Editing a minibinder against a Chloroflexota globin

A tryptophan sits on one helix of this globin from a Chloroflexota bacterium, offering its broad ring to a 69-residue minibinder. The site also takes in a nearby nonpolar helix face and a loop rich in methionine and arginine. All structures here are predictions, and each outcome comes from comparing computed interfaces rather than from measurement.

Target: MTARFLTPFERLGGREVLHRIIDDFYARIDADAELRLVFPDDLVPGREKQKLFLEQWLGGEPLYERAHGAPMMRRRHLPFAITVPAAERWLAHFEGALVADGIDEALATEIMTALRPVAMRMVNTREVEGTEDGGST

Starting binder: MESAADYLALGSEEFNRFLDELFDLWYKENEAEEEEAEEYLDEFNEVAEDYYEDHPNAVALVYSFFAFQ

The two are predicted to dock like this:
């Protein structure tokens, strides 16, 4: 076989496997009482959008763009503070879903390494409540 | 080396600068009101669109984190 590089999407087993991982991931979020509060009451719309975006990211079809055009952020109120522990639990649940759905350790590690820098930027760890004066060094 | 990390352009300084700029705009939009918030949102979308032209997969990753909204 002269095939060259397999995309991470191909390596993980394609769309059916990806959807199973994401369904499992969201089941784990739903069962996590603290992290669940960061998410809307109905998890279905976000879960289905994440399937589209993650497929494109991993090298599958650009399904979101095909259906909706280039991604655009719409105006919204930001509802929540995301803490470091919340981001870590998010990452742990995603990794757990990868492992539970049979993704080999090397690929799971590469995926998690990619997710972490973005997940951590969702966090505002600097604004620790007790010192709002900001006069410290 | 043809790892997922290489394919996904992980750890690139360019991608990290993109993330820093984009999330700074996102936080400013969230803290601003009315017209100012709209200006930050427009800038956010412009920055993301420019990066998308050359790096559509990387922007898809970022938008997956906003999908639960």
């Amino acid at each position: 076989m002269t095939a060259r590089f397999l995309t991470p999407f191909e390596r993980l087993g394609g769309r059916e496997v990806l959807h199973r991982i994401i369904d499992d991931f969201y089941a784990r979020i739903d069962a996590d009482a603290e992290l669940r509060l960061v998410f809307p009451d109905d998890l279905v719309p976000g879960r289905e959008k994440q399937k589209l975006f993650l497929e494109q990211w991993l090298g599958g079809e650009p399904l979101y763009e095909r259906a909706h055009g280039a991604p655009m952020m719409r105006r919204r109120h930001l509802p929540f503070a995301i803490t470091v522990p919340a981001a870590e639990r998010w990452l742990a649940h995603f990794e757990g879903a990868l492992v539970a759905d049979g993704i080999d350790e090397a690929l799971a590690t590469e995926i998690m390494t990619a997710l972490r820098p973005v997940a951590m930027r969702m966090v505002n760890t600097r604004e620790v409540e007790g010192t709002e004066d900001g006069g410290s060094t | 080396m043809e790892s997922a990390a290489d394919y996904l352009a992980l750890g690139s300084e360019e991608f990290n600068r993109f993330l820093d700029e984009l999330f700074d705009l996102w936080y400013k939009e969230n803290e601003a009101e009315e017209e100012e918030a709209e200006e930050y949102l427009d800038e956010f979308n412009e920055v993301a669109e420019d990066y998308y032209e050359d790096h559509p997969n990387a922007v898809a990753l970022v938008y997956s984190f906003f999908a639960f909204q």

The binder's fourth helix lies against that tryptophan, target W57, and reaches target F53, W90 and V118. Its first helix meets the target's N-terminal stretch, its second runs past target R121 and M122, and its third follows the loop around target M73. Each design is made from the incumbent, the best binder so far, and compared with it.

What does Y63D/F65W do in the fourth helix? The modelled interface deteriorates. Aspartate gains a hydrogen bond to target Y64 but gives up the tyrosine's contacts with target P71 and M72. Tryptophan stays in the target's nonpolar pocket of W90, V118, A119 and M122, though it no longer reaches L115. Either the new charge or the larger ring could be responsible.

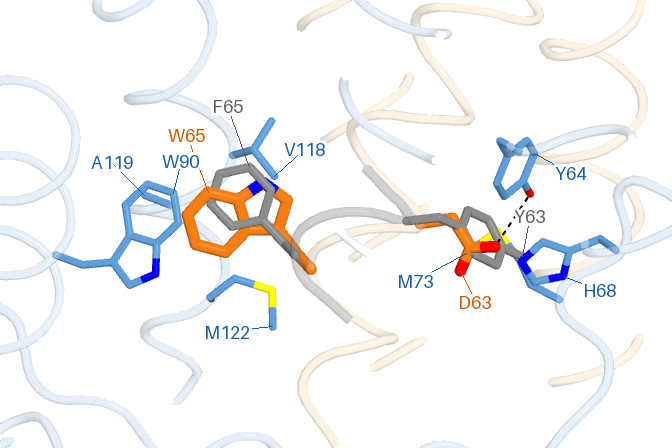
F65W and Y63D near target Y64, M73, W90 and V118, with old side chains gray, new ones orange and target residues blue. In every panel, a dashed line is a polar contact in that particular model; the discussion ignores those that don't recur across predictions.

Suppose one ring is removed and another enlarged, as in F23A/Y63W? This design is predicted to bind more weakly. On the second helix, binder F23 covers target V118, R121 and M122, whereas alanine only grazes R121. Tryptophan keeps the tyrosine's partners and adds target M73, so the missing phenyl ring is the likelier cause, although the pair cannot prove it.

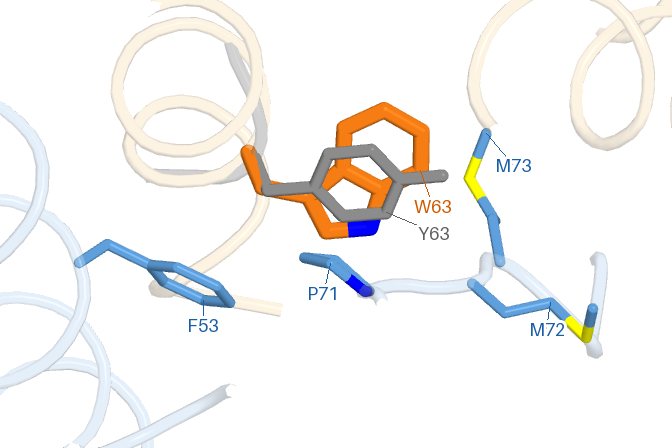
Y63W beside target F53, P71, M72 and M73.

And A4V, in the first helix? The modelled interface improves, and this design becomes the incumbent. Valine stays against target E110 and reaches F5, giving up alanine's contact with target P8 and its backbone hydrogen bond to E110. The branched side chain plausibly offers the target's ring more nonpolar surface. Farther off, the loop contacts rearrange: binder E29 forms a salt bridge with target R74, while binder L41 and F44 leave target M73 for R76 and R74.

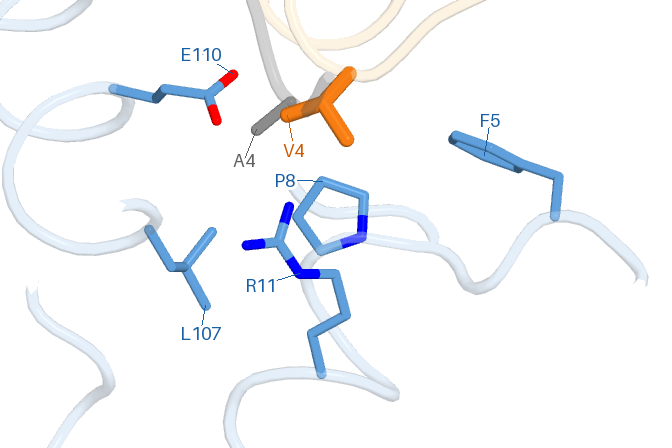
A4V among target F5, P8, R11 and E110.

How does M1S/S64M fare? It is predicted to bind worse. Binder position 1 has no steady partner before or after. In the fourth helix, methionine keeps serine's contacts with target F53 and L54, extends to W90 and adds a backbone hydrogen bond to Q50. Added contact need not mean better fit, and this spot may have little room to spare.

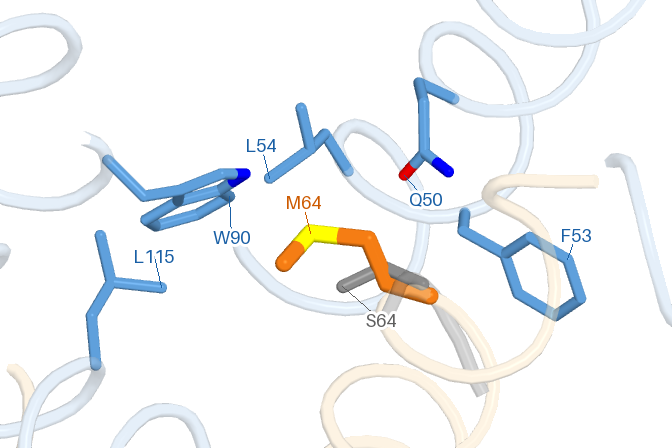
S64M with target Q50, F53, L54 and W90.

What if Y63M replaces a ring with a flexible chain? Predicted binding is about the same, so the incumbent stays. Methionine holds on to target F53 and M72, exchanging M73 and R74 for P71. A sizeable nonpolar side chain seems able to do the tyrosine's work here.

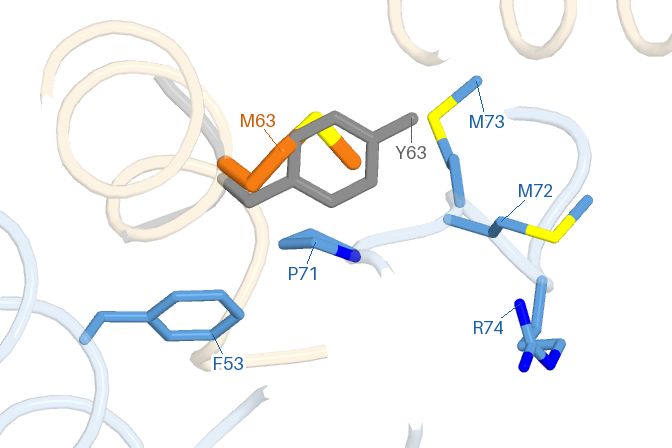
Y63M beside target F53 and the loop from P71 to R74.

What comes of N57D, which turns an amide in the fourth helix into an acid? The modelled interface deteriorates sharply. Both side chains rest against target W57, and their shapes are nearly identical. One reasonable inference is that a carboxylate pays heavily to shed water beside the indole ring, where a neutral amide is comfortable.

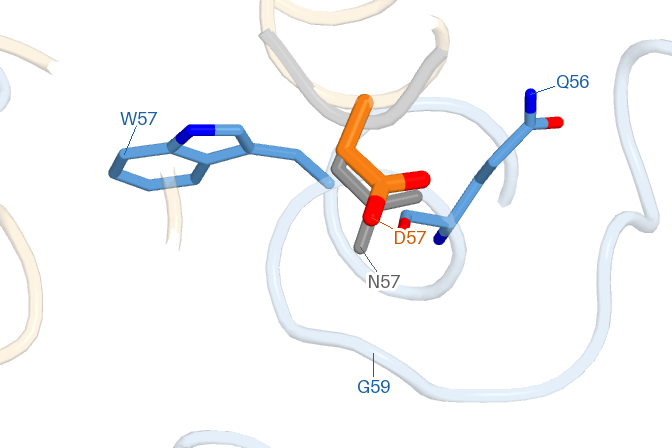
N57D next to target Q56, W57 and G59.

Where does F23L/S64H lead? To much weaker predicted binding. Leucine retains target R121 and M122 but loses V118. Histidine hydrogen-bonds to target Q50 and reaches W90 while losing F53, placing a bulky polar ring in largely nonpolar surroundings. Both edits are plausible liabilities, and this design does not separate them.

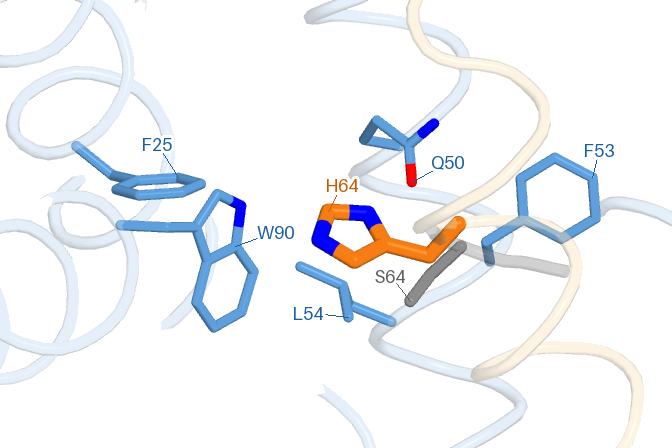
S64H among target Q50, F53, L54 and W90.

What about W26I/V59Y, on the second and fourth helices? The design is predicted to bind far worse. Binder W26 lies against target M122, while isoleucine meets L78 instead. Valine at 59 only brushes target M72, whereas tyrosine leans on target P71 and hydrogen-bonds to its backbone. Uncovering the methionine or crowding the loop could outweigh that new bond.

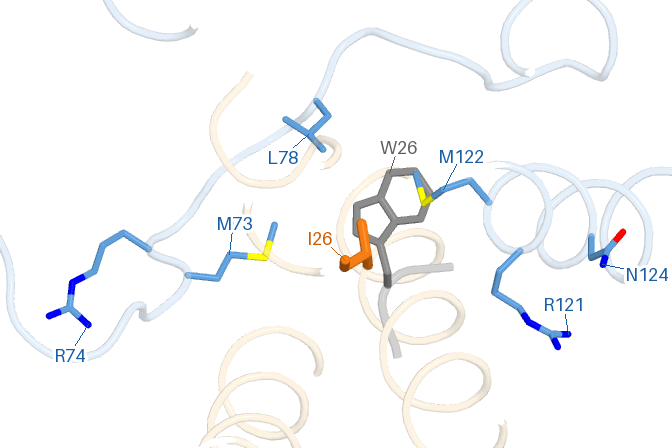
W26I with target M73, L78 and M122.

How does the interface respond to L41Y/Q69M? It deteriorates in the model. In the third helix, leucine lies along target R74, R75 and R76; tyrosine shifts to M73 and R74, with a hydrogen bond to the M73 backbone. At the binder's tail, methionine trades target H77 for P79 and M122. These exchanges point to no clear cause.

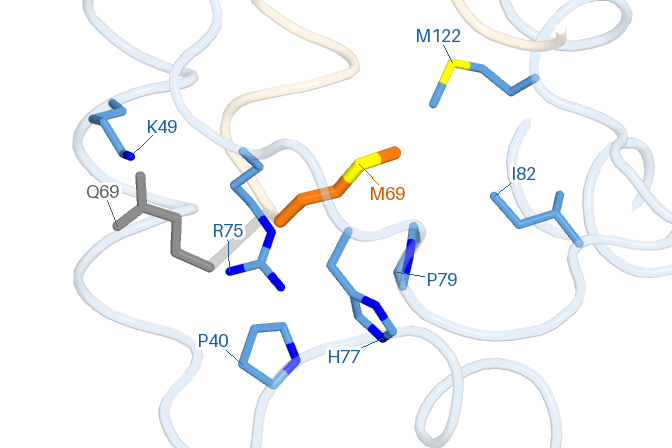
Q69M near target H77, P79 and M122.

What would you expect of F44W, a larger ring on the third helix? Predicted binding hardly moves, and the edit is not kept. The side chain switches from target R74 to M73, and the hydrogen bond from binder N45 to the target backbone switches with it. The loop appears to accept either arrangement.

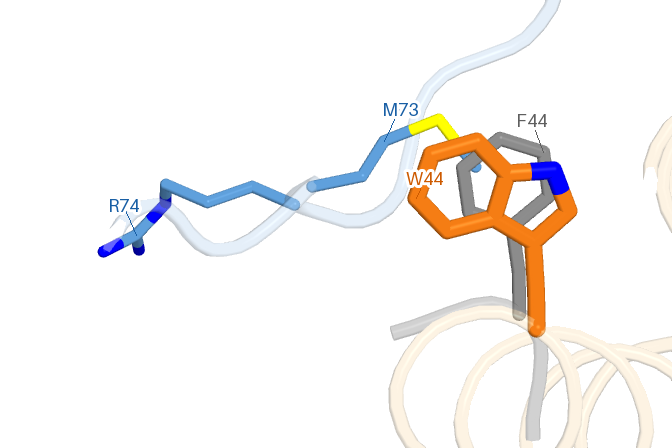
F44W beside target M73 and R74.

And S3D/F15V, in the opening loop and second helix? This pair is predicted to bind more weakly. Serine only skims target F5, aspartate has no steady partner, and neither residue at binder position 15 has one. Direct contacts do not explain the loss, though F15 might help support the binder's own fold.

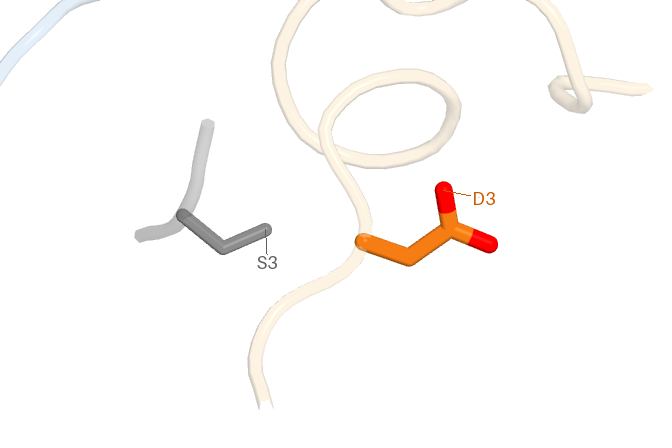
S3D, with the old binder laid onto the new pose and no target residue close enough to draw.

What does A37V do in the third helix? Predicted binding becomes much worse. Alanine touches target R76, and valine touches R75 instead, a small shift for so large an effect. Valine's branching is less favorable in a helix and may also crowd the loop. The same swap helps at binder position 4, so its surroundings evidently matter.

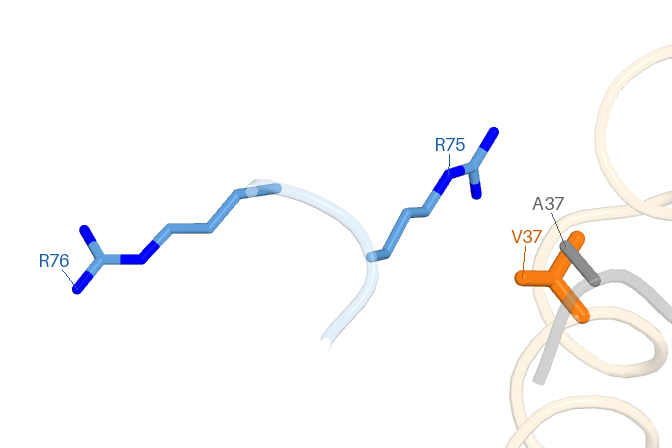
A37V next to target R75 and R76.

Now what of L61M, in the middle of the fourth helix? The modelled interface is essentially as good as before, and leucine stays. Methionine still spans target W57 and V118 and also reaches L115. Its flexible nonpolar chain seems to fill the same space without any advantage.

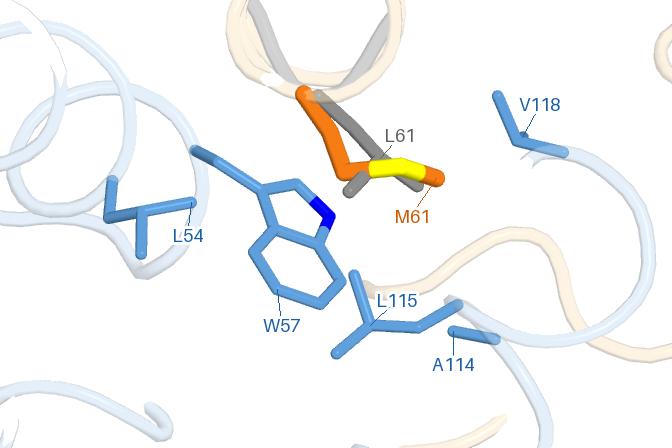
L61M among target W57, L115 and V118.

How does Y27H/E49K compare? It comes out level in predicted binding, leaving the incumbent in place. Histidine preserves the tyrosine's hydrogen bond to the backbone of target R121 and adds contact with M122 and N124. Binder position 49 touches target P71 with either charge, which suits an uncharged partner. Each replacement apparently takes over the old role.

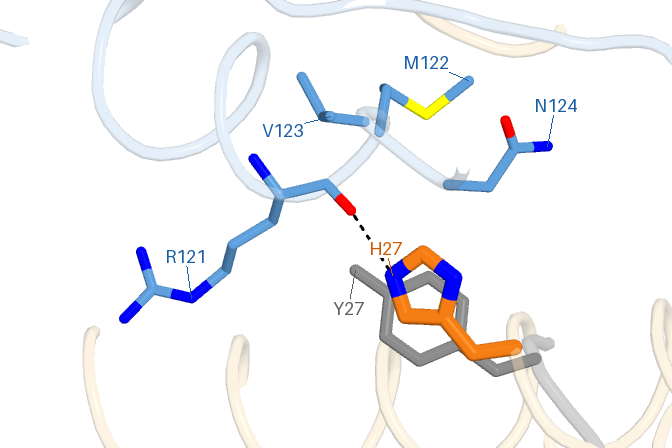
Y27H beside target R121, M122, V123 and N124.

What happens with Y63W/F65E? The modelled interface deteriorates drastically, and the binder can no longer be placed reliably, so its new contacts are unknown. In the incumbent, binder F65 nestles among target W90, L115, V118, A119 and M122. Burying a charge there is the likely problem, especially as an earlier design with Y63W still docks, but neither edit is tested alone.

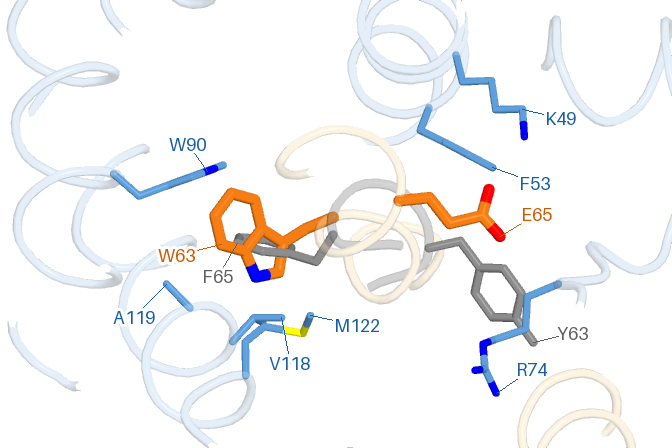
Y63W and F65E laid onto the earlier design's pose, near target F53, R74, W90 and M122.

Suppose the fourth helix takes P56L/L61F? The result is predicted to bind far more weakly. Proline just brushes target Q56, while leucine meets target E65. Phenylalanine touches target W57, L115 and V118, as the tolerated methionine does. A rigid ring may fit less easily, or losing proline may alter the start of the helix; the contacts cannot decide.

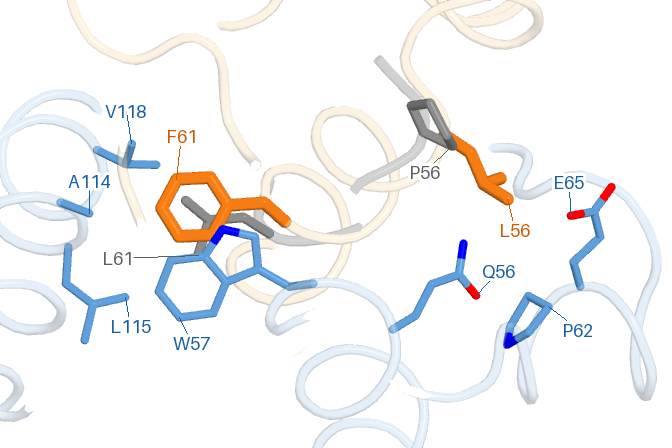
L61F and P56L with target Q56, W57, E65, L115 and V118.

What follows from L8Y/F66L? The modelled interface gets worse. In the first helix, tyrosine keeps target P8 and W57 but loses E110. In the fourth, phenylalanine spans target R74 and M122, whereas leucine meets only M73. Reduced coverage at either place could account for the result.

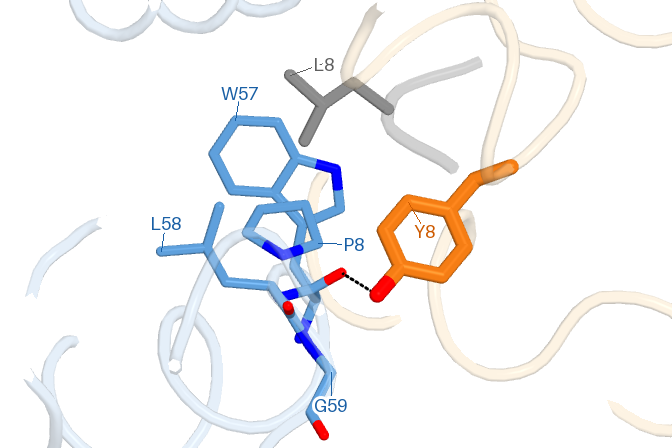
L8Y near target P8, W57 and L58, with the old binder laid onto the new pose.

And Y7F/F68A, at opposite ends of the binder? It is predicted to bind more tightly, and both edits join A4V in the incumbent. Without the hydroxyl, binder F7 still contacts target F5, T7, P8, L58 and G59. Alanine keeps target F39 and releases P40 and F80. Shedding a partly buried polar group or easing crowding at the tail might help, but neither edit can claim the gain alone. The salt bridge to target R74 disappears too, so it seems dispensable.

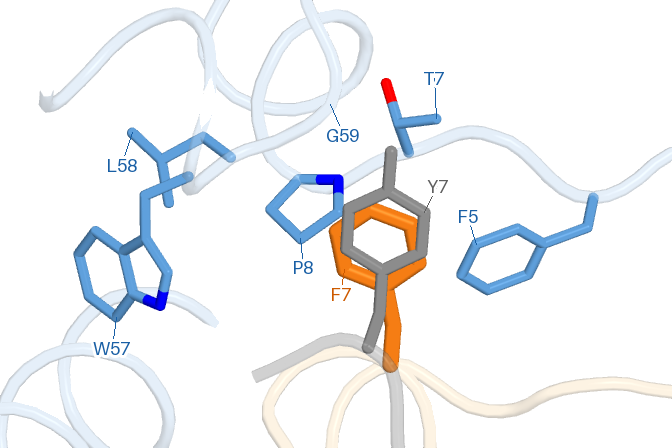
Y7F among target F5, T7, P8, L58 and G59.

What does F23L do by itself? The modelled interface deteriorates greatly, and the incumbent stands. Leucine again keeps target R121 and M122 while losing V118, and far away binder F7 slips off target F5 and T7. With the edit isolated, the phenyl ring's reach across this target helix looks important for seating the binder.

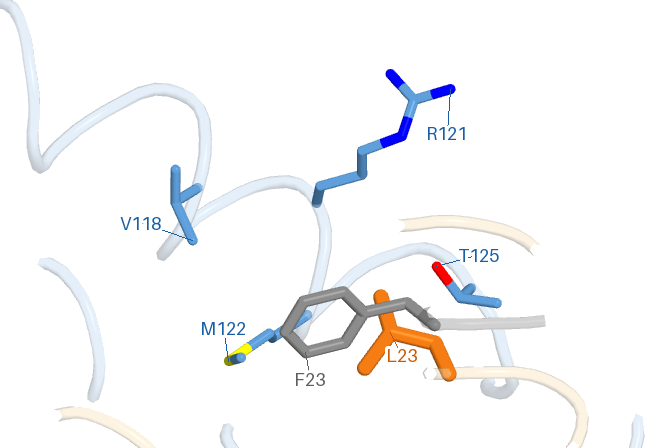
F23L beside target V118, R121 and M122.

The best design overall is therefore A4V/Y7F/F68A, which is predicted to bind far better than the start and has a confidently modelled interface.

Final binder: MESVADFLALGSEEFNRFLDELFDLWYKENEAEEEEAEEYLDEFNEVAEDYYEDHPNAVALVYSFFAAQ

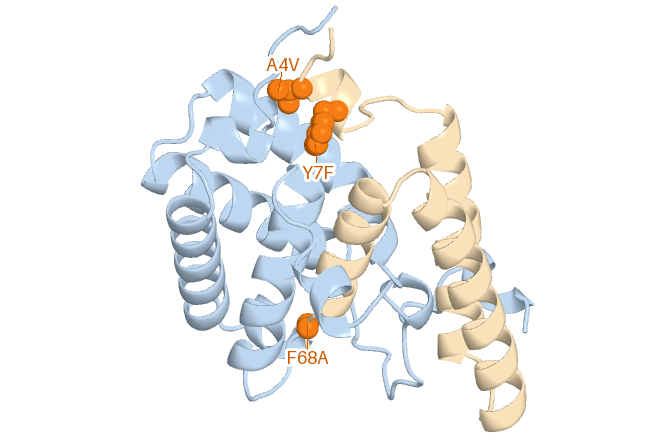
The final complex, with the target pale blue, the binder pale orange and the A4V, Y7F and F68A side chains as orange spheres.

So what does this target want? The predictions favor well-fitted nonpolar contact around target V118 and M122. Binder F23 has the clearest support, since even leucine falls well short. Binder F65 fills the pocket by target W90, while binder W26 and F66 cover target M122, though the evidence for keeping these comes from paired edits. Near the target's N-terminus, the favored binder has valine at 4 and phenylalanine at 7, the latter together with alanine at 68 in the tail.

Some binder positions allow a choice: leucine or methionine at 61, tyrosine or methionine at 63, phenylalanine or tryptophan at 44, and tyrosine or histidine at 27 to hydrogen-bond with the target backbone. Polar links from binder D20 to target R121 and from binder Y52 to target Q56 and E65 appear in both the starting and final models, but are not tested directly.

The predictions disfavor aspartate at binder position 57, beside the target's tryptophan, and valine at 37. Less directly, they argue against acids at binder positions 63 and 65 and bulk at 64. They favor side chains matched to the local space and polarity, since extra contacts or a new hydrogen bond often accompany weaker predicted binding.